# Mutating a minibinder against a nucleotidyltransferase domain-containing protein

The target is a nucleotidyltransferase domain-containing protein from Oscillospiraceae.

Target sequence: MTESVKNELSDICRIIDATVDTEKIYLFGSYAYGTPTDDSDYDLCVIIPENSMRPADAVKAIRRALFSAQSVPLDVIVYRSNAFHQRAEHASLERKIAREGVLLYEHRLEQRMA

Starting binder sequence: SKYENYDEEELFYEYQIVFYRYRKALKSGKASKSALLALLEELFYIMRLLKTRFGMEVDEDEDDPAFNKNYLRREWAALR

The predicted pose of the binder on its target:
């Protein structure tokens, strides 16, 4: 993964975390485990807390924030933490993300207090 | 029956996965018309369930293609 891509993904993660309450962000798809082309989108999986906004509302907020702040095409999917882990217990897209995705951001490493 | 007993968030997770699959199939250039149509028809089916069971409406002019019925209808019409 090039330095330019790393910098761009870092900026994207900052925007997502500023927009919704975020536990984790995974990169998946061709940039994570494939051979990306110039036409490839970034594929992002955002994990939000159980007591945060609805996943559908979070996706809309994230896509709106990123559309106004950047020009790179994105696919964004959002899960609550428990639902993501339950769905990853079987063969699924979520399992592939959990096992083979690149963890770009994790809030838990920085949290000591409520 | 495929989505029998799914709650709103479970239906939403299926919706986003089916939309992701549709986007990747379309971009690959390798998916057949019938494969693309089946994915779009599944999206419409899930949208109908979200509306009828949970009152979750997909706006017709939403900027997000995943939640834009007019965009998805145009895609479907182009493939028919």
């Amino acid at each position: 993964m090039t330095e330019s891509v790393k910098n761009e993904l870092s900026d994207i993660c900052r925007i997502i975390d500023a927009t919704v309450d975020t536990e984790k962000i995974y990169l998946f798809g061709s940039y994570a485990y494939g051979t990306p082309t110039d036409d490839s989108d970034y594929d992002l999986c955002v994990i939000i807390p159980e007591n945060s906004m609805r996943p559908a509302d979070a996706v809309k907020a994230i896509r709106r924030a990123l559309f106004s702040a950047q020009s790179v095409p994105l696919d964004v999917i959002v899960y609550r933490s428990n639902a993501f882990h339950q769905r990853a217990e079987h063969a699924s897209l979520e399992r592939k993300i959990a096992r083979e995705g690149v963890l770009l951001y994790e809030h838990r490493l920085e949290q000591r207090m409520a | 029956s495929k989505y029998e007993n799914y709650d709103e968030e479970e239906l939403f997770y299926e919706y986003q996965i089916v939309f992701y699959r549709y986007r990747k199939a379309l971009k690959s250039g390798k998916a057949s018309k019938s494969a693309l149509l089946a994915l779009l028809e599944e999206l419409f089916y899930i949208m109908r369930l979200l509306k009828t069971r949970f009152g979750m409406e997909v706006d017709e002019d939403e900027d997000d293609p995943a939640f834009n019925k007019n965009y998805l209808r145009r895609e479907w019409a182009a493939l028919r």

All structures and binding changes described here are computed predictions, and none has been confirmed by measurement.

## The first helix and its partners

Q: The starting design is the template, the design to beat. In its first helix, Y13 lies against target P55, Y79, A83 and R87 and hydrogen-bonds to the R80 backbone, while Q16 touches target I77 and hydrogen-bonds to the V78 backbone. What verdict describes the predicted binding consequence of Y13Q with Q16S?

A: Decline. Q13 touches target Y79 and bonds to the V78 backbone, but S16 only grazes target I77. The smaller side chains probably fill the interface less well, though neither mutation can be blamed alone.

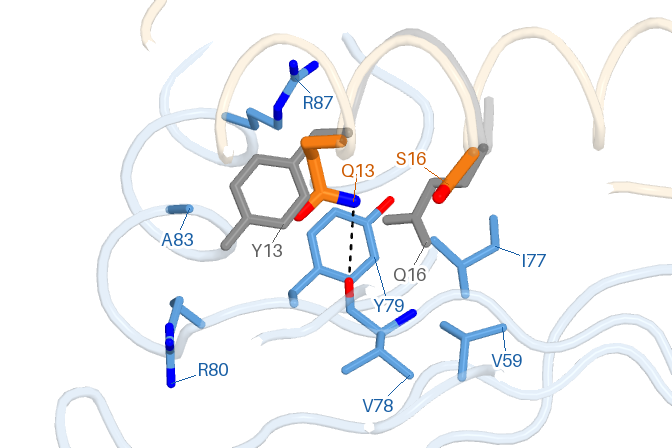
Y13Q and Q16S near target I77, V78 and Y79, with old side chains gray, new ones orange and target residues blue. In every panel, a dashed line is a polar contact in that particular model; the text counts only contacts that most of the models share.

Q: In the same helix, E8 forms a salt bridge with target R54, and E14 with target R87. Is a candidate carrying E8M and E14A worth pursuing for binding?

A: No, it is predicted to bind worse. M8 hardly reaches target R54, and A14 has no steady partner. Leaving both arginines without these polar partners is a plausible cause.

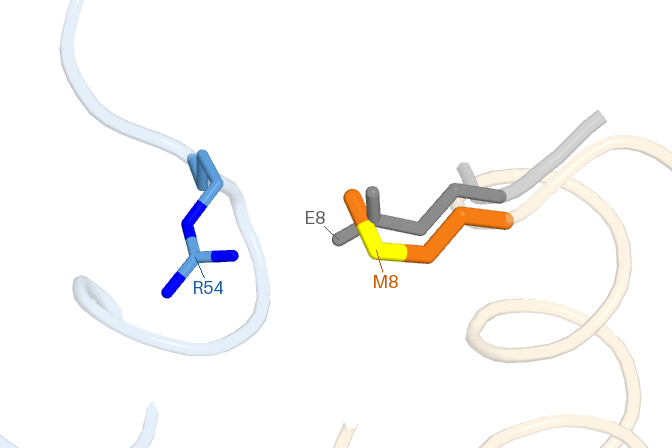
E8M beside target R54.

Q: Binder Y13 covers the patch around target Y79, and E14 pairs with target R87. How does Y13D with E14Q change binding?

A: It leaves predicted binding about as is. D13 still touches target Y79, Q14 hydrogen-bonds to target R87, and binder I17 and Y20 gain contact with target Y79 and I77, respectively. These adjustments may offset the missing ring.

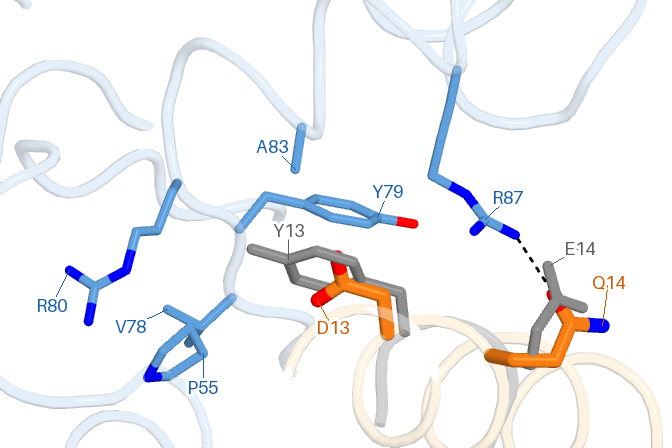
Y13D and E14Q near target Y79 and R87.

Q: Binder Y13 hydrogen-bonds to the target R80 backbone, and R23, farther along the helix, forms salt bridges with target D41 and D75. Is Y13M with R23L favourable or unfavourable for binding?

A: Unfavourable, by prediction. M13 stays against target Y79, A83 and R87 but loses P55 and the hydrogen bond, while L23 merely brushes target D75. Neither side chain can replace the polar interactions, so either could contribute.

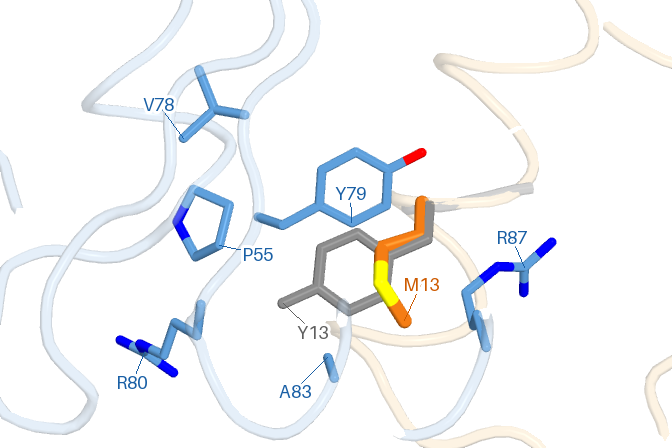
Y13M among target P55, Y79, R80, A83 and R87.

Q: First-helix Y20 rests against target F28, D43, D75 and L93 and hydrogen-bonds to D43. Is the Y20W candidate a stronger or weaker binder than the template?

A: Neither; it is modelled as about on par. W20 keeps the same partners and the hydrogen bond, presumably because tryptophan also combines an aromatic face with a donor group.

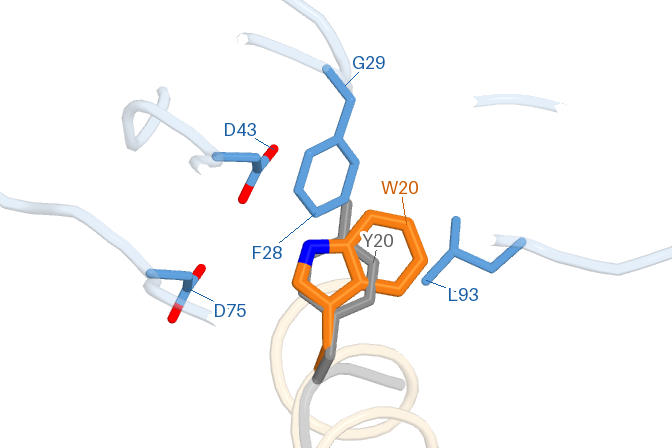
Y20W among target F28, D43, D75 and L93.

## Loop contacts and charged patches

Q: F67, in a binder loop, leans on target K60. In which direction does F67W push binding?

A: Nowhere; predicted binding stays put. W67 has no steady target contact, but binder M56 meets target A56 and the binder E57 backbone bonds to target K60. These gains may balance that loss and others at binder Y20 and R23.

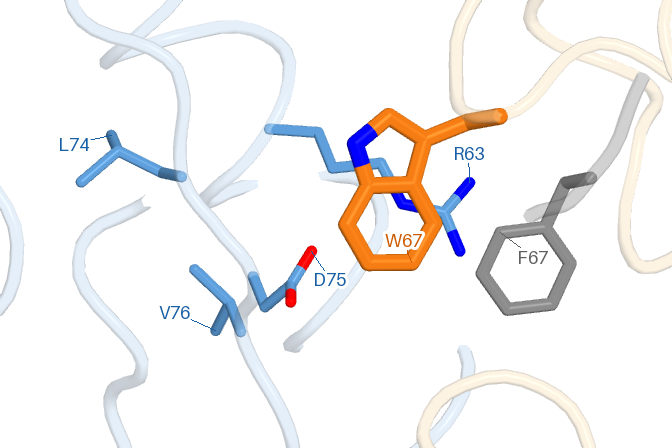
F67W near target R63, L74, D75 and V76, with the old binder laid onto the new pose.

Q: Binder R23 pairs with the negative charges of target D41 and D75. What verdict sums up the expected binding consequence of R23Y?

A: None. Y23 hydrogen-bonds to target D41 and lies against D75. This suggests that a polar contact can stand in for positive charge here.

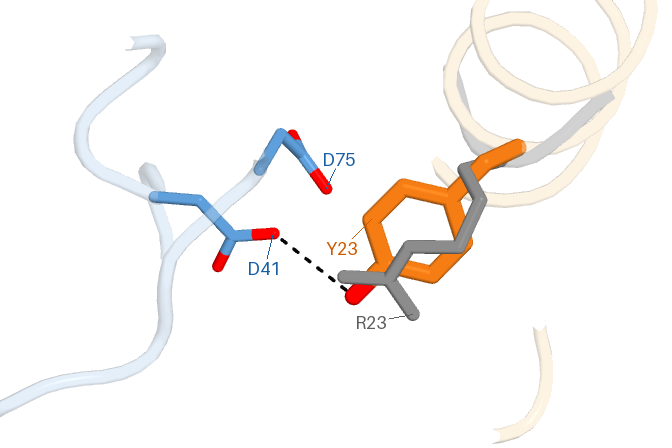
R23Y beside target D41 and D75.

Q: Binder Y13 covers target P55, Y79, A83 and R87, while Y20 sits among target F28, D43, D75 and L93. Is Y13S with Y20H worth pursuing?

A: No, its computed binding is worse. S13 retains only target R87, and H20 touches target F28 and I77 without bonding to D43. Shrinking both rings' positions probably gives up too much buried surface, though their shares cannot be separated.

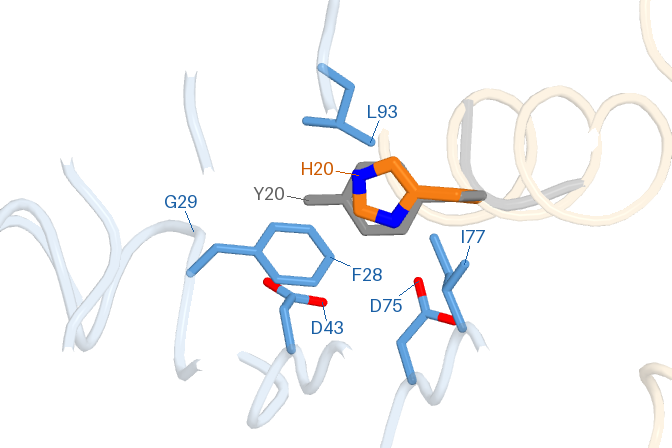
Y20H near target F28, D43 and I77.

Q: Binder E8 forms a salt bridge with target R54, and loop residue D64 with target R63. Briefly, what does E8D with D64S do to binding?

A: Predicted binding is essentially unchanged. The shorter D8 scarcely reaches target R54, and S64 has no steady contact. These bridges may be dispensable, or a new bond from the binder E57 backbone to target K60 may compensate.

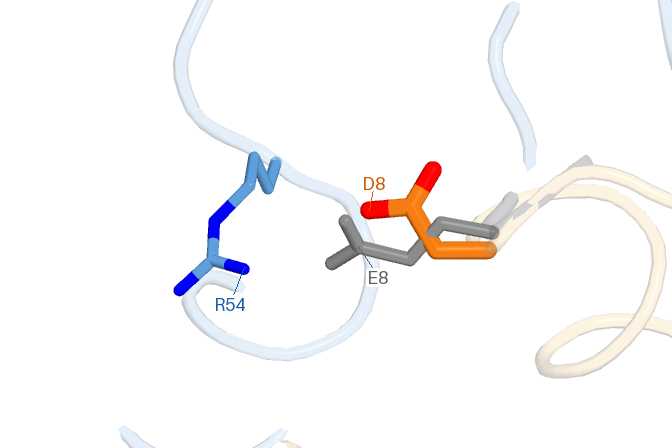
E8D beside target R54.

## Along the helix face

Q: First-helix F12 spans target P55, A56 and V59, and Q16 meets target I77 and the V78 backbone. Is F12L with Q16S favourable or unfavourable?

A: Strongly unfavourable for predicted binding. L12 reaches only target A56, and S16 loses the backbone hydrogen bond. Both side chains seem too short for their sites. Q16S also appears in an earlier weaker candidate, but neither case isolates it.

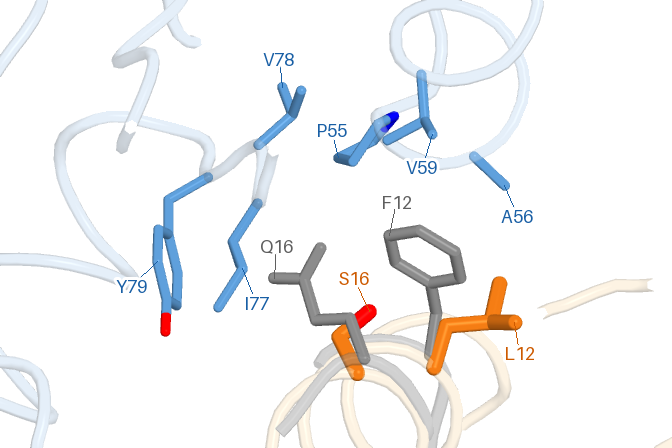
F12L and Q16S near target P55, A56, V59, I77 and V78.

Q: Binder R23 bridges to target D41 and D75. Does the R23K candidate bind more strongly or more weakly than the template?

A: Neither, according to the prediction. K23 keeps both salt bridges, so lysine appears to suit these acids about as well as arginine does.

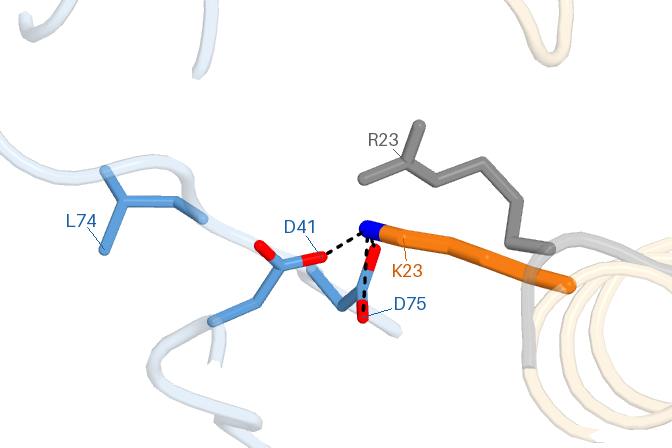
R23K beside target D41, L74 and D75.

Q: Binder Y13 contacts the patch that includes target R80 and R87, and first-helix K24 forms salt bridges with target D41, D43 and D75. Which way does Y13K with K24H push binding?

A: Sharply downward, in the prediction. The binder cannot be placed reliably on the target, so no new contacts explain the result. Chemically, K13 might be repelled by the arginines, and the mostly neutral H24 might pair poorly with the acids.

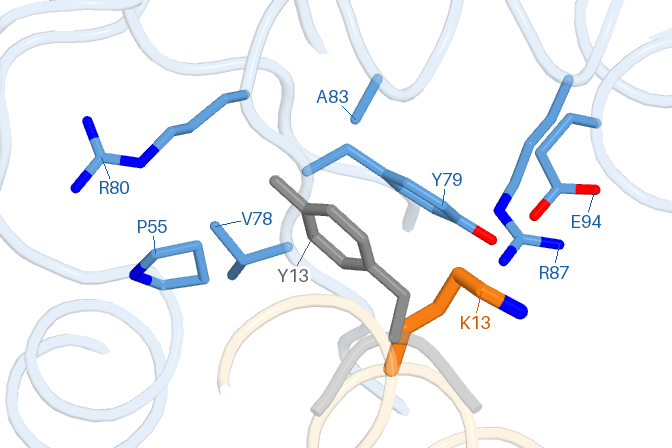
Y13K with target Y79, R80, R87 and E94.

## The binder's loop and aromatic contacts

Q: Binder loop residue A66 has no steady contact with the target. What is the predicted binding consequence of A66F?

A: Improvement. F66 settles against target V59 and R63. Its ring probably covers the valine and the hydrocarbon part of the arginine, which alanine cannot reach. The A66F candidate becomes the template.

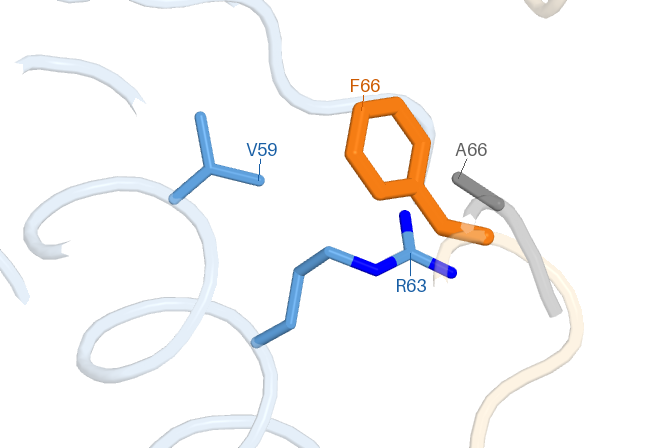
A66F beside target V59 and R63.

Q: In this template, Y20 still touches target F28, D43, D75 and L93. Is Y20W worth pursuing here?

A: Not for binding, which is predicted to be unchanged. W20 again preserves those contacts and the hydrogen bond to target D43, so the two rings look interchangeable.

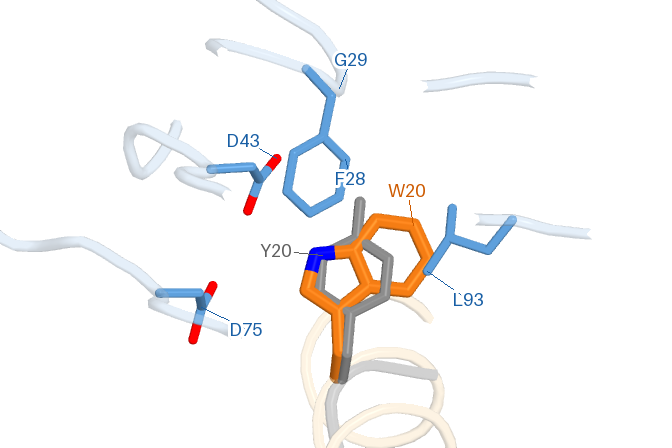
Y20W with target F28, G29, D43, D75 and L93.

Q: F44, in the binder's second helix, makes no steady target contact, and loop residue M56 just skims target R54 and A56. How does F44M with M56F change binding?

A: It boosts predicted binding. M44 remains without a partner, while F56 rests on target A56. Binder V58 now meets target A56 and K60, and the binder E57 backbone bonds to target R54, although binder F67 loses its contacts and R23 its bridge to target D41. A better-seated loop is a likely reason, but neither mutation is tested alone. Both join A66F in the template.

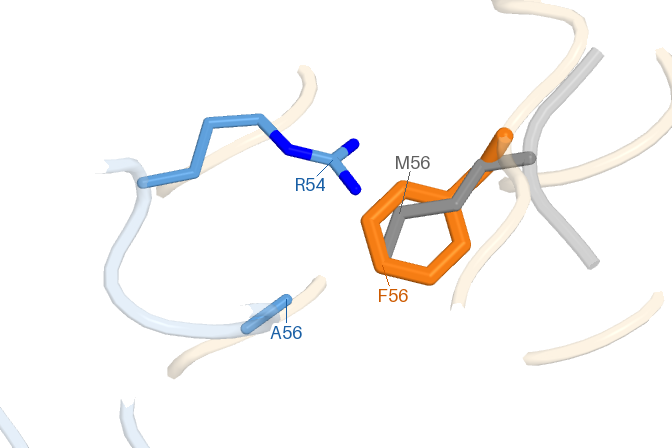
M56F beside target R54 and A56.

Q: Binder loop residue D59 makes only glancing contact with target K60. Is D59G favourable or unfavourable?

A: Neither; it looks neutral in the prediction. G59 has no steady partner, and the new contacts of binder E57 and V58 disappear as F67 returns to target V59 and K60. The loop seems to trade one arrangement for a comparable one, and the template keeps D59.

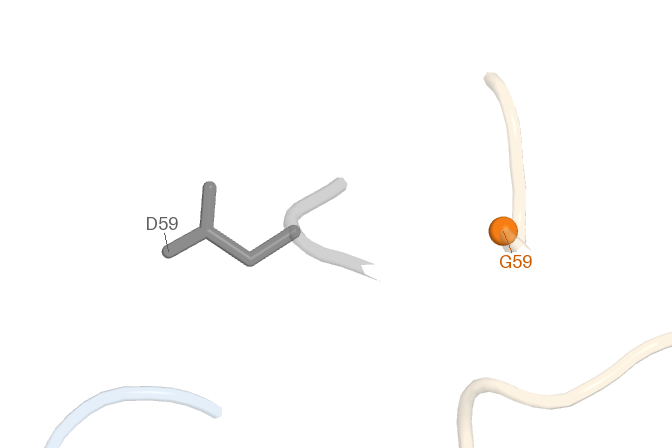
D59G, with the old binder laid onto the new pose and no target residue close enough to draw.

## The whole interface

The best design carries F44M, M56F and A66F and is predicted to bind better than the starting design.

Final binder sequence: SKYENYDEEELFYEYQIVFYRYRKALKSGKASKSALLALLEELMYIMRLLKTRFGFEVDEDEDDPFFNKNYLRREWAALR

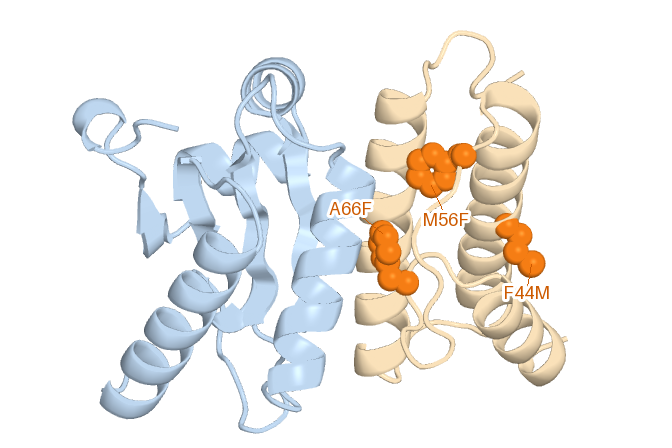
The final complex, with the target pale blue, the binder pale orange and the side chains that differ from the start as orange spheres.

The predictions favor keeping the binder's first helix as the main contact surface. That means a large hydrophobic residue at 12 for target P55, A56 and V59, and a polar side chain at 16 long enough to reach the target V78 backbone. Position 20 suits tyrosine or tryptophan, each offering a ring for target F28 and L93 and a donor for D43. Tyrosine is the safest choice at 13, although aspartate is tolerated alongside E14Q.

Facing target D41, D43 and D75, the favored design keeps binder K24 and K27, while position 23 accepts arginine, lysine or tyrosine. Binder E8, E9 and E14 meet the target's arginines, with some tolerance for polar substitutes at 8 and 14. The predicted gains come from phenylalanine in the loop facing the target helix from A56 to R63: alone at 66, and together with F44M at 56.

The predictions most strongly disfavor shortening binder F12 and Q16 together, or combining lysine at 13 with histidine at 24. They also disfavor shrinking Y13 along with Q16 or Y20, and the nonpolar replacements tried at 8 and 14 or at 13 and 23. Each of these warnings rests on a pair of mutations, so it applies most firmly to that pair.